Minibinder substitutions against Bradysia odorant-binding protein 49

Target, odorant-binding protein 49 from Bradysia: MKSICFLLSLLLINSPKLVIGDGDDDAASILKKCQIEVDAPDEEVKLIVDKKMPTSRIGFCLLTCLYEHAGIIEDGQFVVENLNKLIGGSDGGSVGGRMAKQFIKEVTKDCKDVRNDDKCYLSRDIVLCAAESISKHASLLKEL

Starting design, a 64-residue minibinder: DEKLQILIAEKNIAEFQKMVLEAELADSGGKNAEEIKKEIKALEERIKELEEKIKKLREEIANQ

Folding the sequences together gives this model.
């Protein structure tokens, strides 16, 4: 169950905890810090809490800030190597754990070259690429 | 056209979430099964809503 929540954090931050420094920061504290940093309205914060895509550039700035705290974005660059941090210590014996590892493997291959000079839209492009990768590899994921 | 890409991404994400929960339901041995089934049903309803929004937006684009 916890590993499934961490799996979804890349896509729209469905986990209350980020994996880096496990237990050091909670998702609510990080989200509030990011809201202040990017000056995001409460409406965009609510979309993230409700597991929905942002509707504006400011909302994607908020998502980029969250990815920076997770180590997914550093210095305006997608650090694809850090995607493994999202799954933590997944149990490779469970179907959910195997799906998590396969998801990260496929997204890494499909999305490693995602770039955008506007770091706020970088998070959008990462999520769009990851969502397409899921769809493209759905039958492989089901076999696990 | 960005709106359409975002809706399709939300649908793909919801379908993945459902797939993972279905695997958890199979693994649970009945533990938390009622809670997992409720989450699956909520995702099915969300996917249906997203499909309808996608269809409507495609029709709007085609009529321009």
């Amino acid at each position: 169950m916890k590993s499934i929540c961490f799996l979804l954090s890349l896509l729209l931050i469905n986990s209350p905890k980020l994996v880096i420094g496990d237990g050091d920061d909670d998702a609510a504290s990080i989200l509030k810090k990011c809201q202040i940093e990017v000056d995001a309205p409460d409406e965009e914060v609510k979309l993230i809490v409700d597991k929905k895509m942002p509707t504006s550039r400011i909302g994607f700035c908020l998502l980029t800030c969250l990815y920076e705290h997770a180590g997914i974005i550093e210095d305006g660059q997608f650090v694809v190597e850090n995607l493994n941090k999202l799954i933590g210590g997944s149990d490779g014996g469970s179907v959910g754990g195997r799906m998590a590892k396969q998801f990260i493997k496929e997204v890494t291959k499909d999305c490693k070259d995602v770039r955008n000079d506007d770091k706020c839209y970088l998070s959008r492009d990462i999520v769009l690429c990851a969502a397409e990768s899921i769809s493209k590899h759905a039958s492989l994921l089901k076999e696990l | 056209d960005e709106k359409l890409q975002i809706l399709i991404a939300e649908k793909n994400i919801a379908e993945f979430q459902k797939m993972v929960l279905e695997a958890e339901l199979a693994d649970s041995g009945g533990k938390n099964a009622e809670e997992i089934k409720k989450e699956i049903k909520a995702l099915e309803e969300r996917i249906k809503e997203l499909e309808e929004k996608i269809k409507k937006l495609r029709e709007e684009i085609a009529n321009q």

The site was a largely hydrophobic surface, and the binder's first helix lay along it. At one end, binder E2 formed a salt bridge with target R124 and I6 rested on target M53 and F60. In the middle, binder F16 sat among target L8, F103, I134 and L141. At the far end, binder D27 hydrogen-bonded to the backbone of target V95. All structures and binding effects here are computed and would need confirming by experiment.

The first variant, E2Q, was predicted to be tolerated, with about the same result as the starting design, which remained the baseline. Neutral glutamine gave up the salt bridge and only grazed target R124, suggesting that this charge pair contributed little at this stage.

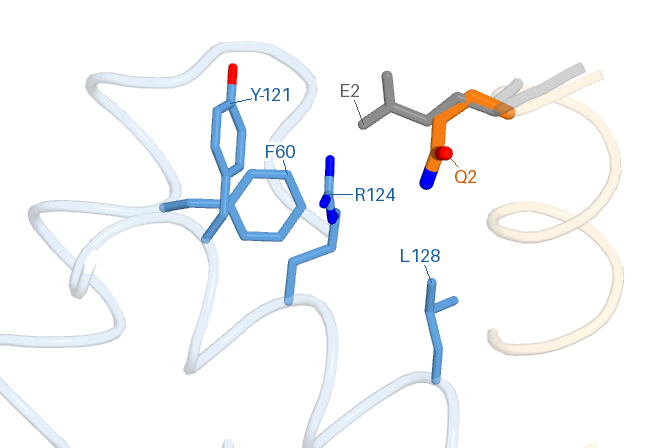
E2Q near target F60, Y121, R124 and L128, with the old side chain gray, the new one orange and target residues blue. In every panel, a dashed line is a polar contact in that particular model; some don't hold up in repeat predictions, and the text doesn't count them.

I13T with D27N gave a predicted loss, and neither was kept. Isoleucine had packed against target L12 and A131, whereas the smaller, more polar threonine found no lasting partner. Binder N27 still touched target V95 but lacked the aspartate's backbone hydrogen bond. Either change could have been responsible.

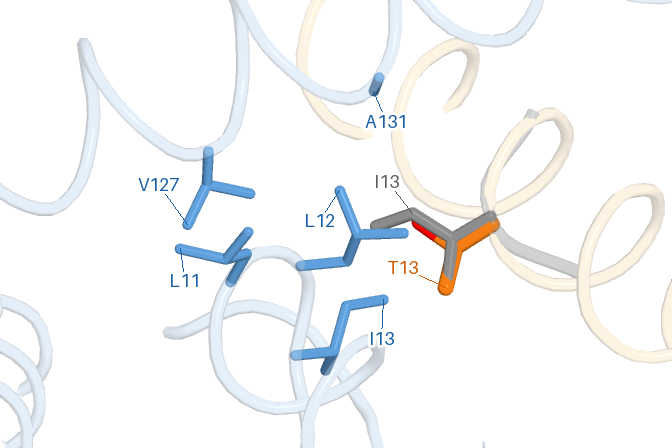
I13T with target L11, L12, I13, V127 and A131.

Q5D left the modelled interaction essentially unchanged and was not adopted. Both glutamine and aspartate merely brushed target L128, so the position appeared peripheral in this design.

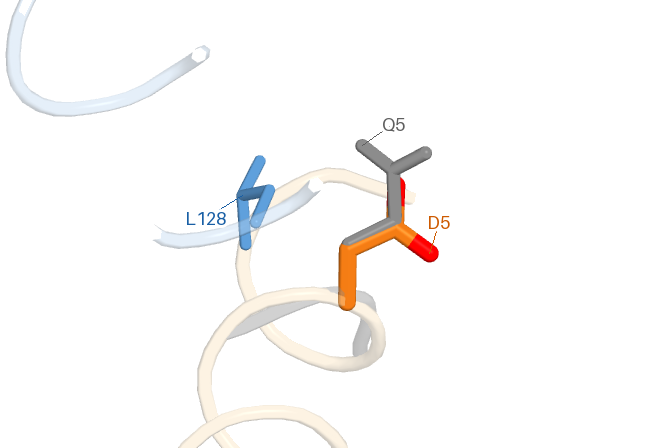
Q5D beside target L128.

I13T on its own scored below the baseline and was dropped. The threonine touched the target's own I13 in place of L12 and A131, and binder D27 lost its hydrogen bond despite being unchanged. Binder position 13 probably needed more hydrophobic bulk than threonine offered, which could also account for the earlier paired loss.

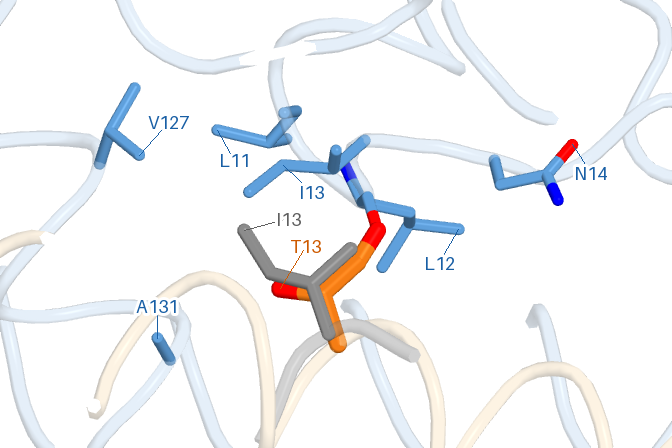
I13T among target L11, L12, I13, N14, V127 and A131.

The calculation disfavored E2A combined with N12L, so the baseline stood. Alanine could not reach target R124. Leucine kept the asparagine's packing on target A131 and S135, but its side chain could not hydrogen-bond to the A131 backbone. Since E2Q had been tolerated, position 12 was the likelier cause, though it was not isolated.

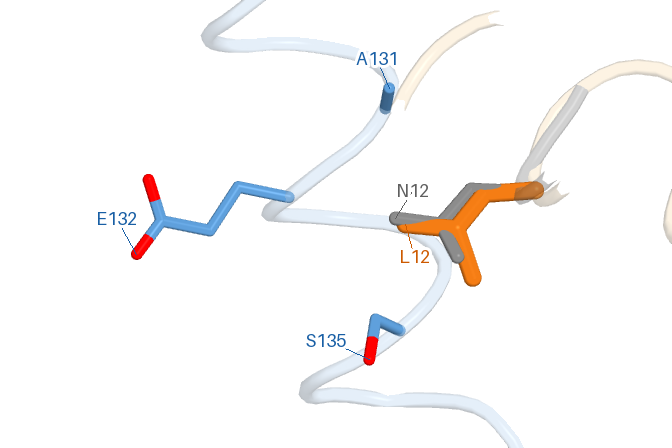
N12L beside target A131, E132 and S135.

With D27Y, the modelled interaction got weaker, and the substitution was set aside. Tyrosine lay against target V95 without the backbone hydrogen bond, and binder A23 lost touch with target M99. An aromatic ring seemed a poor replacement for a carboxylate facing exposed backbone.

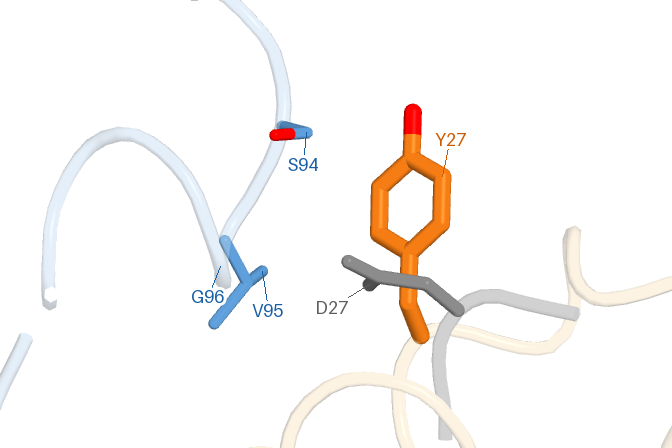
D27Y near target S94, V95 and G96.

N12R produced a predicted gain and became the baseline. Arginine gave up the hydrogen bond to target A131, kept the packing on A131 and S135, and extended to E132. Its long chain and positive charge plausibly suited a helix face bordered by an acidic residue, although no salt bridge was seen. Elsewhere, binder V20 gained contact with target M99, while D27 lost its hydrogen bond.

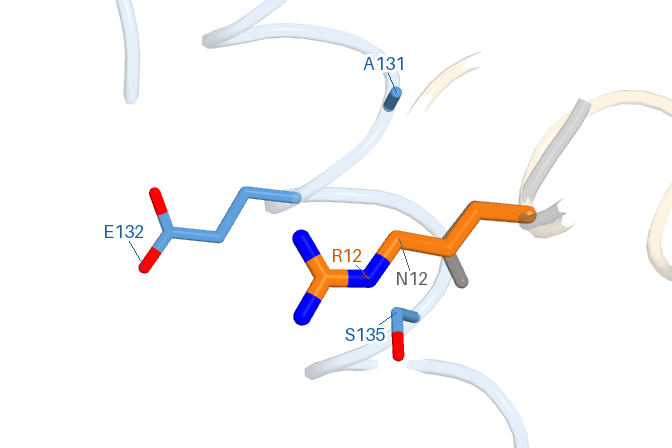
N12R beside target A131, E132 and S135.

E10D together with D27E scored above that baseline, and both were carried forward. In the N12R model, binder E10 and D27 had only packed against target M53 and V95. Now the shorter D10 hydrogen-bonded to the M53 backbone, and the longer E27 did the same at V95 while also touching target S94. Both bonds had been present at the start, so the new lengths may have placed the carboxylates better for them. Their separate contributions were unknown.

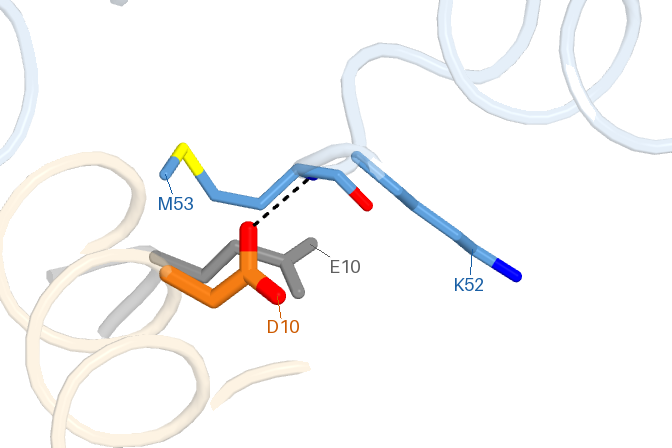
E10D next to target K52 and M53.

The combination of I13W, F16L and Q17D was predicted to be advantageous and formed the next baseline. Binder I13 had been touching only target L10, whereas tryptophan settled among target L8, M53, F103, V127, A130, A131 and I134. Leucine at 16 kept the phenylalanine's contacts with target F103 and I134 but not L141, and position 17 stayed marginal. Binder R12 now reached target I134 instead of E132, and E27 gained a salt bridge with target R98. The indole filling a hydrophobic pocket, perhaps with room made by the smaller leucine, was the most plausible explanation, but no variant separated these substitutions.

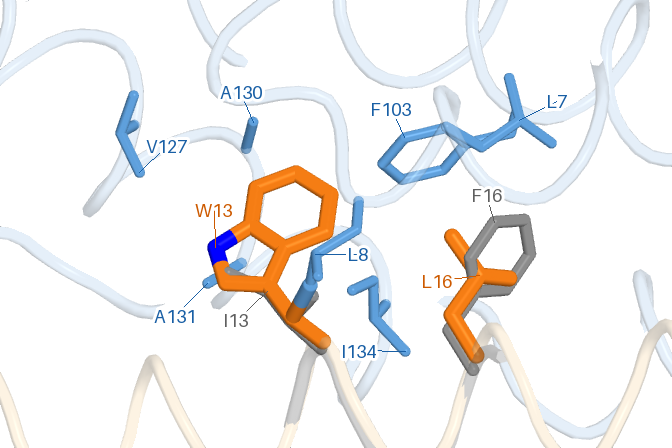
I13W and F16L among target L7, L8, F103, V127, A130, A131 and I134.

E2K, Q5H and A23I together brought a large predicted loss and were discarded. The original residues had engaged target R124, L128 and V95, respectively, but the variant could not be placed reliably on the target. Lysine might have been repelled by R124, or isoleucine might have crowded V95; neither idea could be checked against contacts.

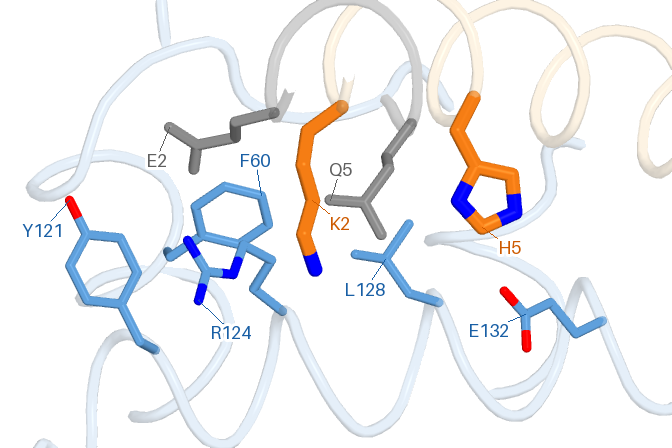
E2K and Q5H with target F60, Y121, R124, L128 and E132.

R12K with E24R scored far below the baseline and was not retained. Lysine formed a salt bridge with target E132 but lost the arginine's packing on I134. Binder position 24 went from skimming target V95 and G96 to resting on M1, and the bridge between binder E27 and target R98 disappeared. A new charge pair thus did not guarantee a better prediction.

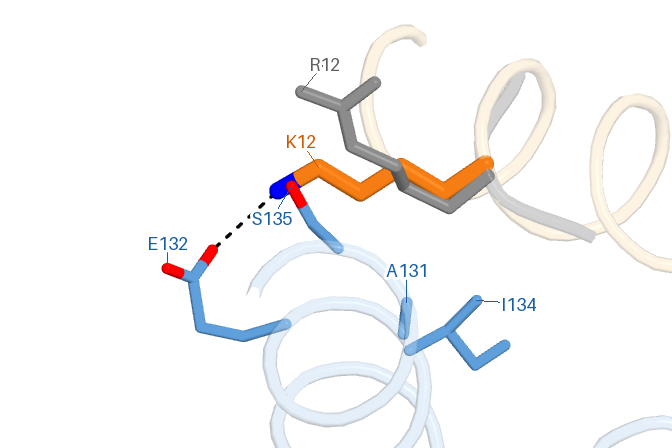
R12K near target A131, E132, I134 and S135.

Pairing R12V with E27G made the modelled interaction much weaker, leaving the baseline in place. Valine touched target A131, I134 and S135, just as arginine had. Glycine, however, lost the glutamate's hydrogen bond and packing at target V95 and its salt bridge with R98, and it tends to loosen helices. The contacts pointed toward position 27 without clearing the valine.

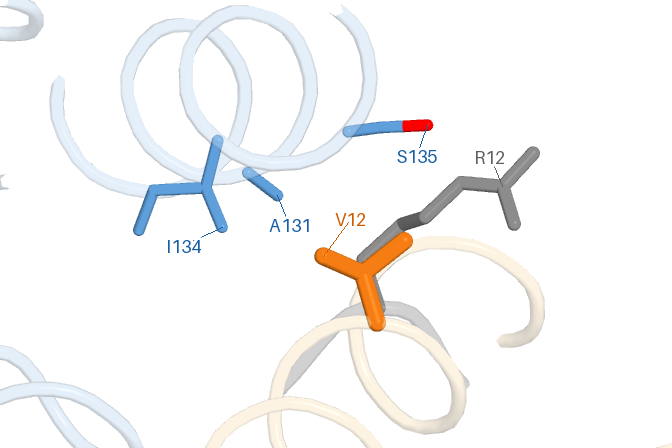
R12V against target A131, I134 and S135.

A14G plus E27V was strongly disfavored by the calculation and went no further. No dependable bound arrangement emerged. Binder A14 had lacked a stable target contact, so glycine there may have acted by destabilizing the helix, while valine could not have reproduced the glutamate's polar bonds to target V95 and R98.

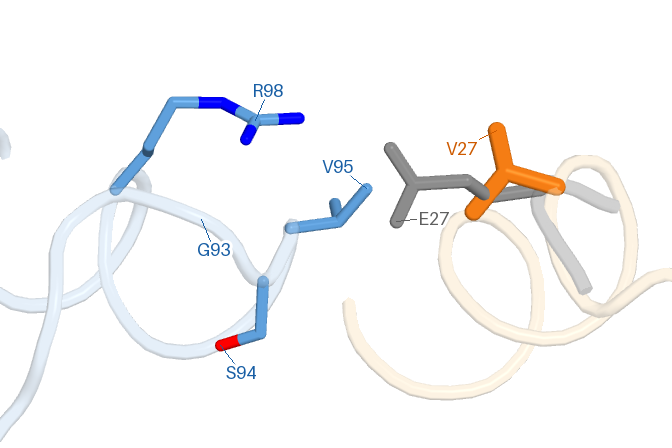
E27V with target G93, S94, V95 and R98.

R46V, in the binder's second helix, was predicted to be very damaging and was rejected. Arginine had packed against target K52 despite their like charges, and valine removed both the packing and the possible repulsion. Binder R12 also lost target I134, and W13 traded target L8 for F6. Branched valine may have disturbed the helices, but the contacts did not clearly explain so large an effect.

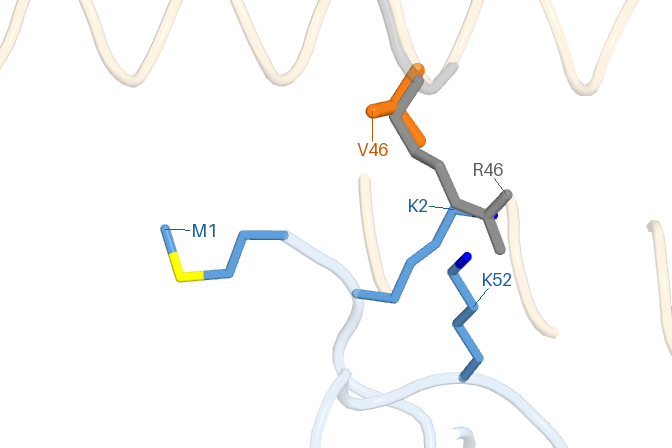
R46V with target M1, K2 and K52.

For Q5E the result was a large predicted loss, so glutamine stayed. It had packed on target L128, which glutamate scarcely reached, and binder R12 and W13 lost target I134 and F103, respectively. Because Q5D had been tolerated in the starting design, negative charge alone was an incomplete explanation. The position may have mattered more once glutamine lay against L128.

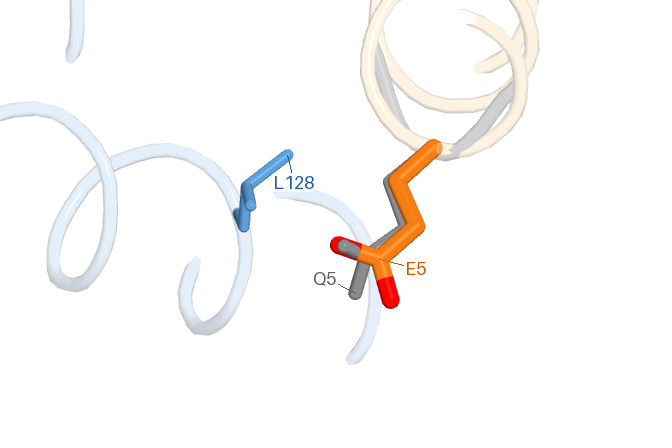
Q5E beside target L128.

A variant carrying A9N, R12V and L16M fell far below the baseline in the calculation and was not kept. Binder A9 had lain against target M53, R12 along A131, I134 and S135, and L16 against F103 and I134. A polar asparagine may have fitted poorly against the methionine, but the modelled placement was too uncertain to assign a cause.

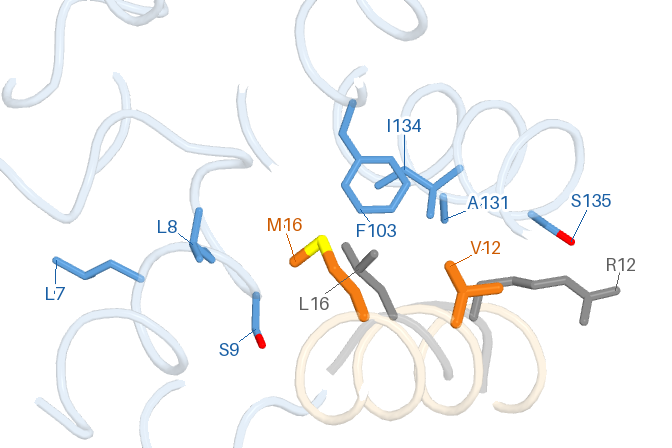
L16M and R12V with target L7, L8, S9, F103, A131, I134 and S135.

M19K weakened the modelled interaction sharply, and methionine was retained. It had packed against target K142, while lysine made only glancing contact with target M99, A138 and K142. Binder R12 lost target I134, and W13 lost M53. A positive charge between nonpolar residues and another lysine was probably unfavorable.

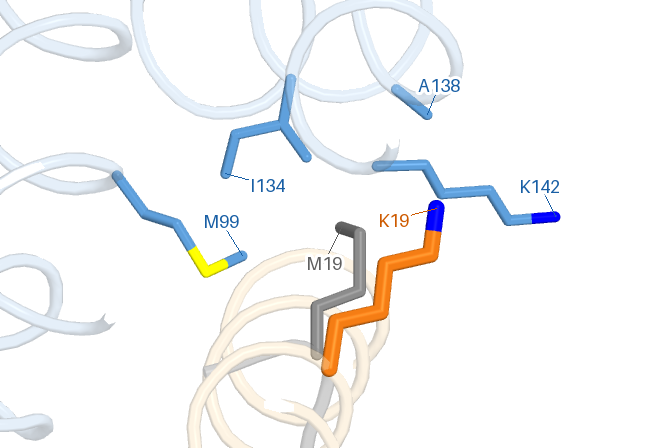
M19K among target M99, I134, A138 and K142.

E2A with E24N was also predicted to be highly damaging and did not replace the baseline. Alanine removed the salt bridge to target R124, and position 24 remained marginal near target G96. Binder E27 lost its bridge to target R98, and R12 lost I134. Reduced negative charge near the target's arginines may have mattered, although the neutral E2Q result cautioned against blaming position 2 alone.

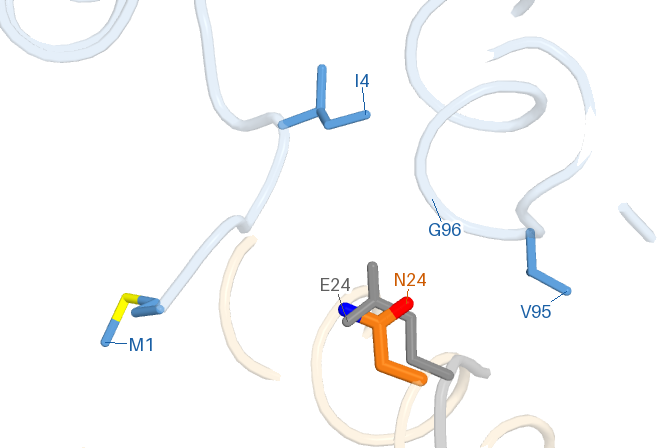
E24N with target M1, I4, V95 and G96.

The best design was therefore the baseline containing E10D, N12R, I13W, F16L, Q17D and D27E. It scored far above the start, and its interface was predicted with confidence.

Final design: DEKLQILIADKRWAELDKMVLEAELAESGGKNAEEIKKEIKALEERIKELEEKIKKLREEIANQ

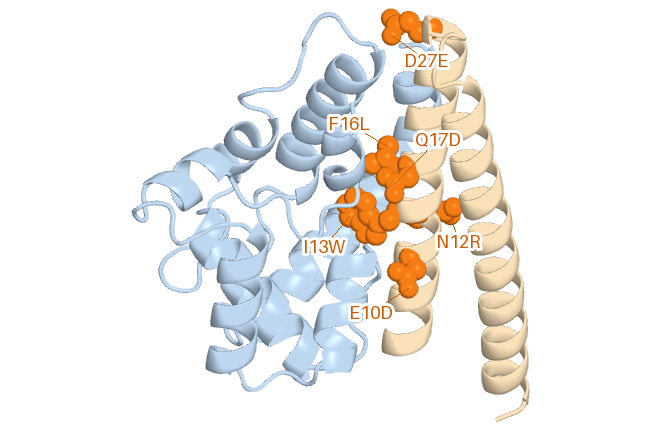
The whole final complex, with the target pale blue, the binder pale orange and side chains that differ from the start as orange spheres.

The predictions favored a helix with a hydrophobic center and polar anchors on either side. The center had a large aromatic at binder position 13, facing target F103, V127, A130 and I134, with leucine beside it at 16. Binder I6 and A9 covered target M53, while V20 and A23 met target M99 and V95. Arginine was favored at 12, along the target helix bearing A131 and S135. The favored anchors were aspartate at 10 for the M53 backbone and glutamate at 27 for the V95 backbone and R98. Of the adopted substitutions, only N12R was tested alone.

The calculations also favored keeping binder Q5 against target L128, M19 against K142 and R46 beside K52, and, less certainly, the glutamates at 2 and 24. They argued against threonine at 13, lysine at 19, tyrosine at 27 and, on evidence from paired substitutions, other uncharged residues at 27. Even conservative changes at the rim, such as Q5E, could carry a large predicted cost in the final design.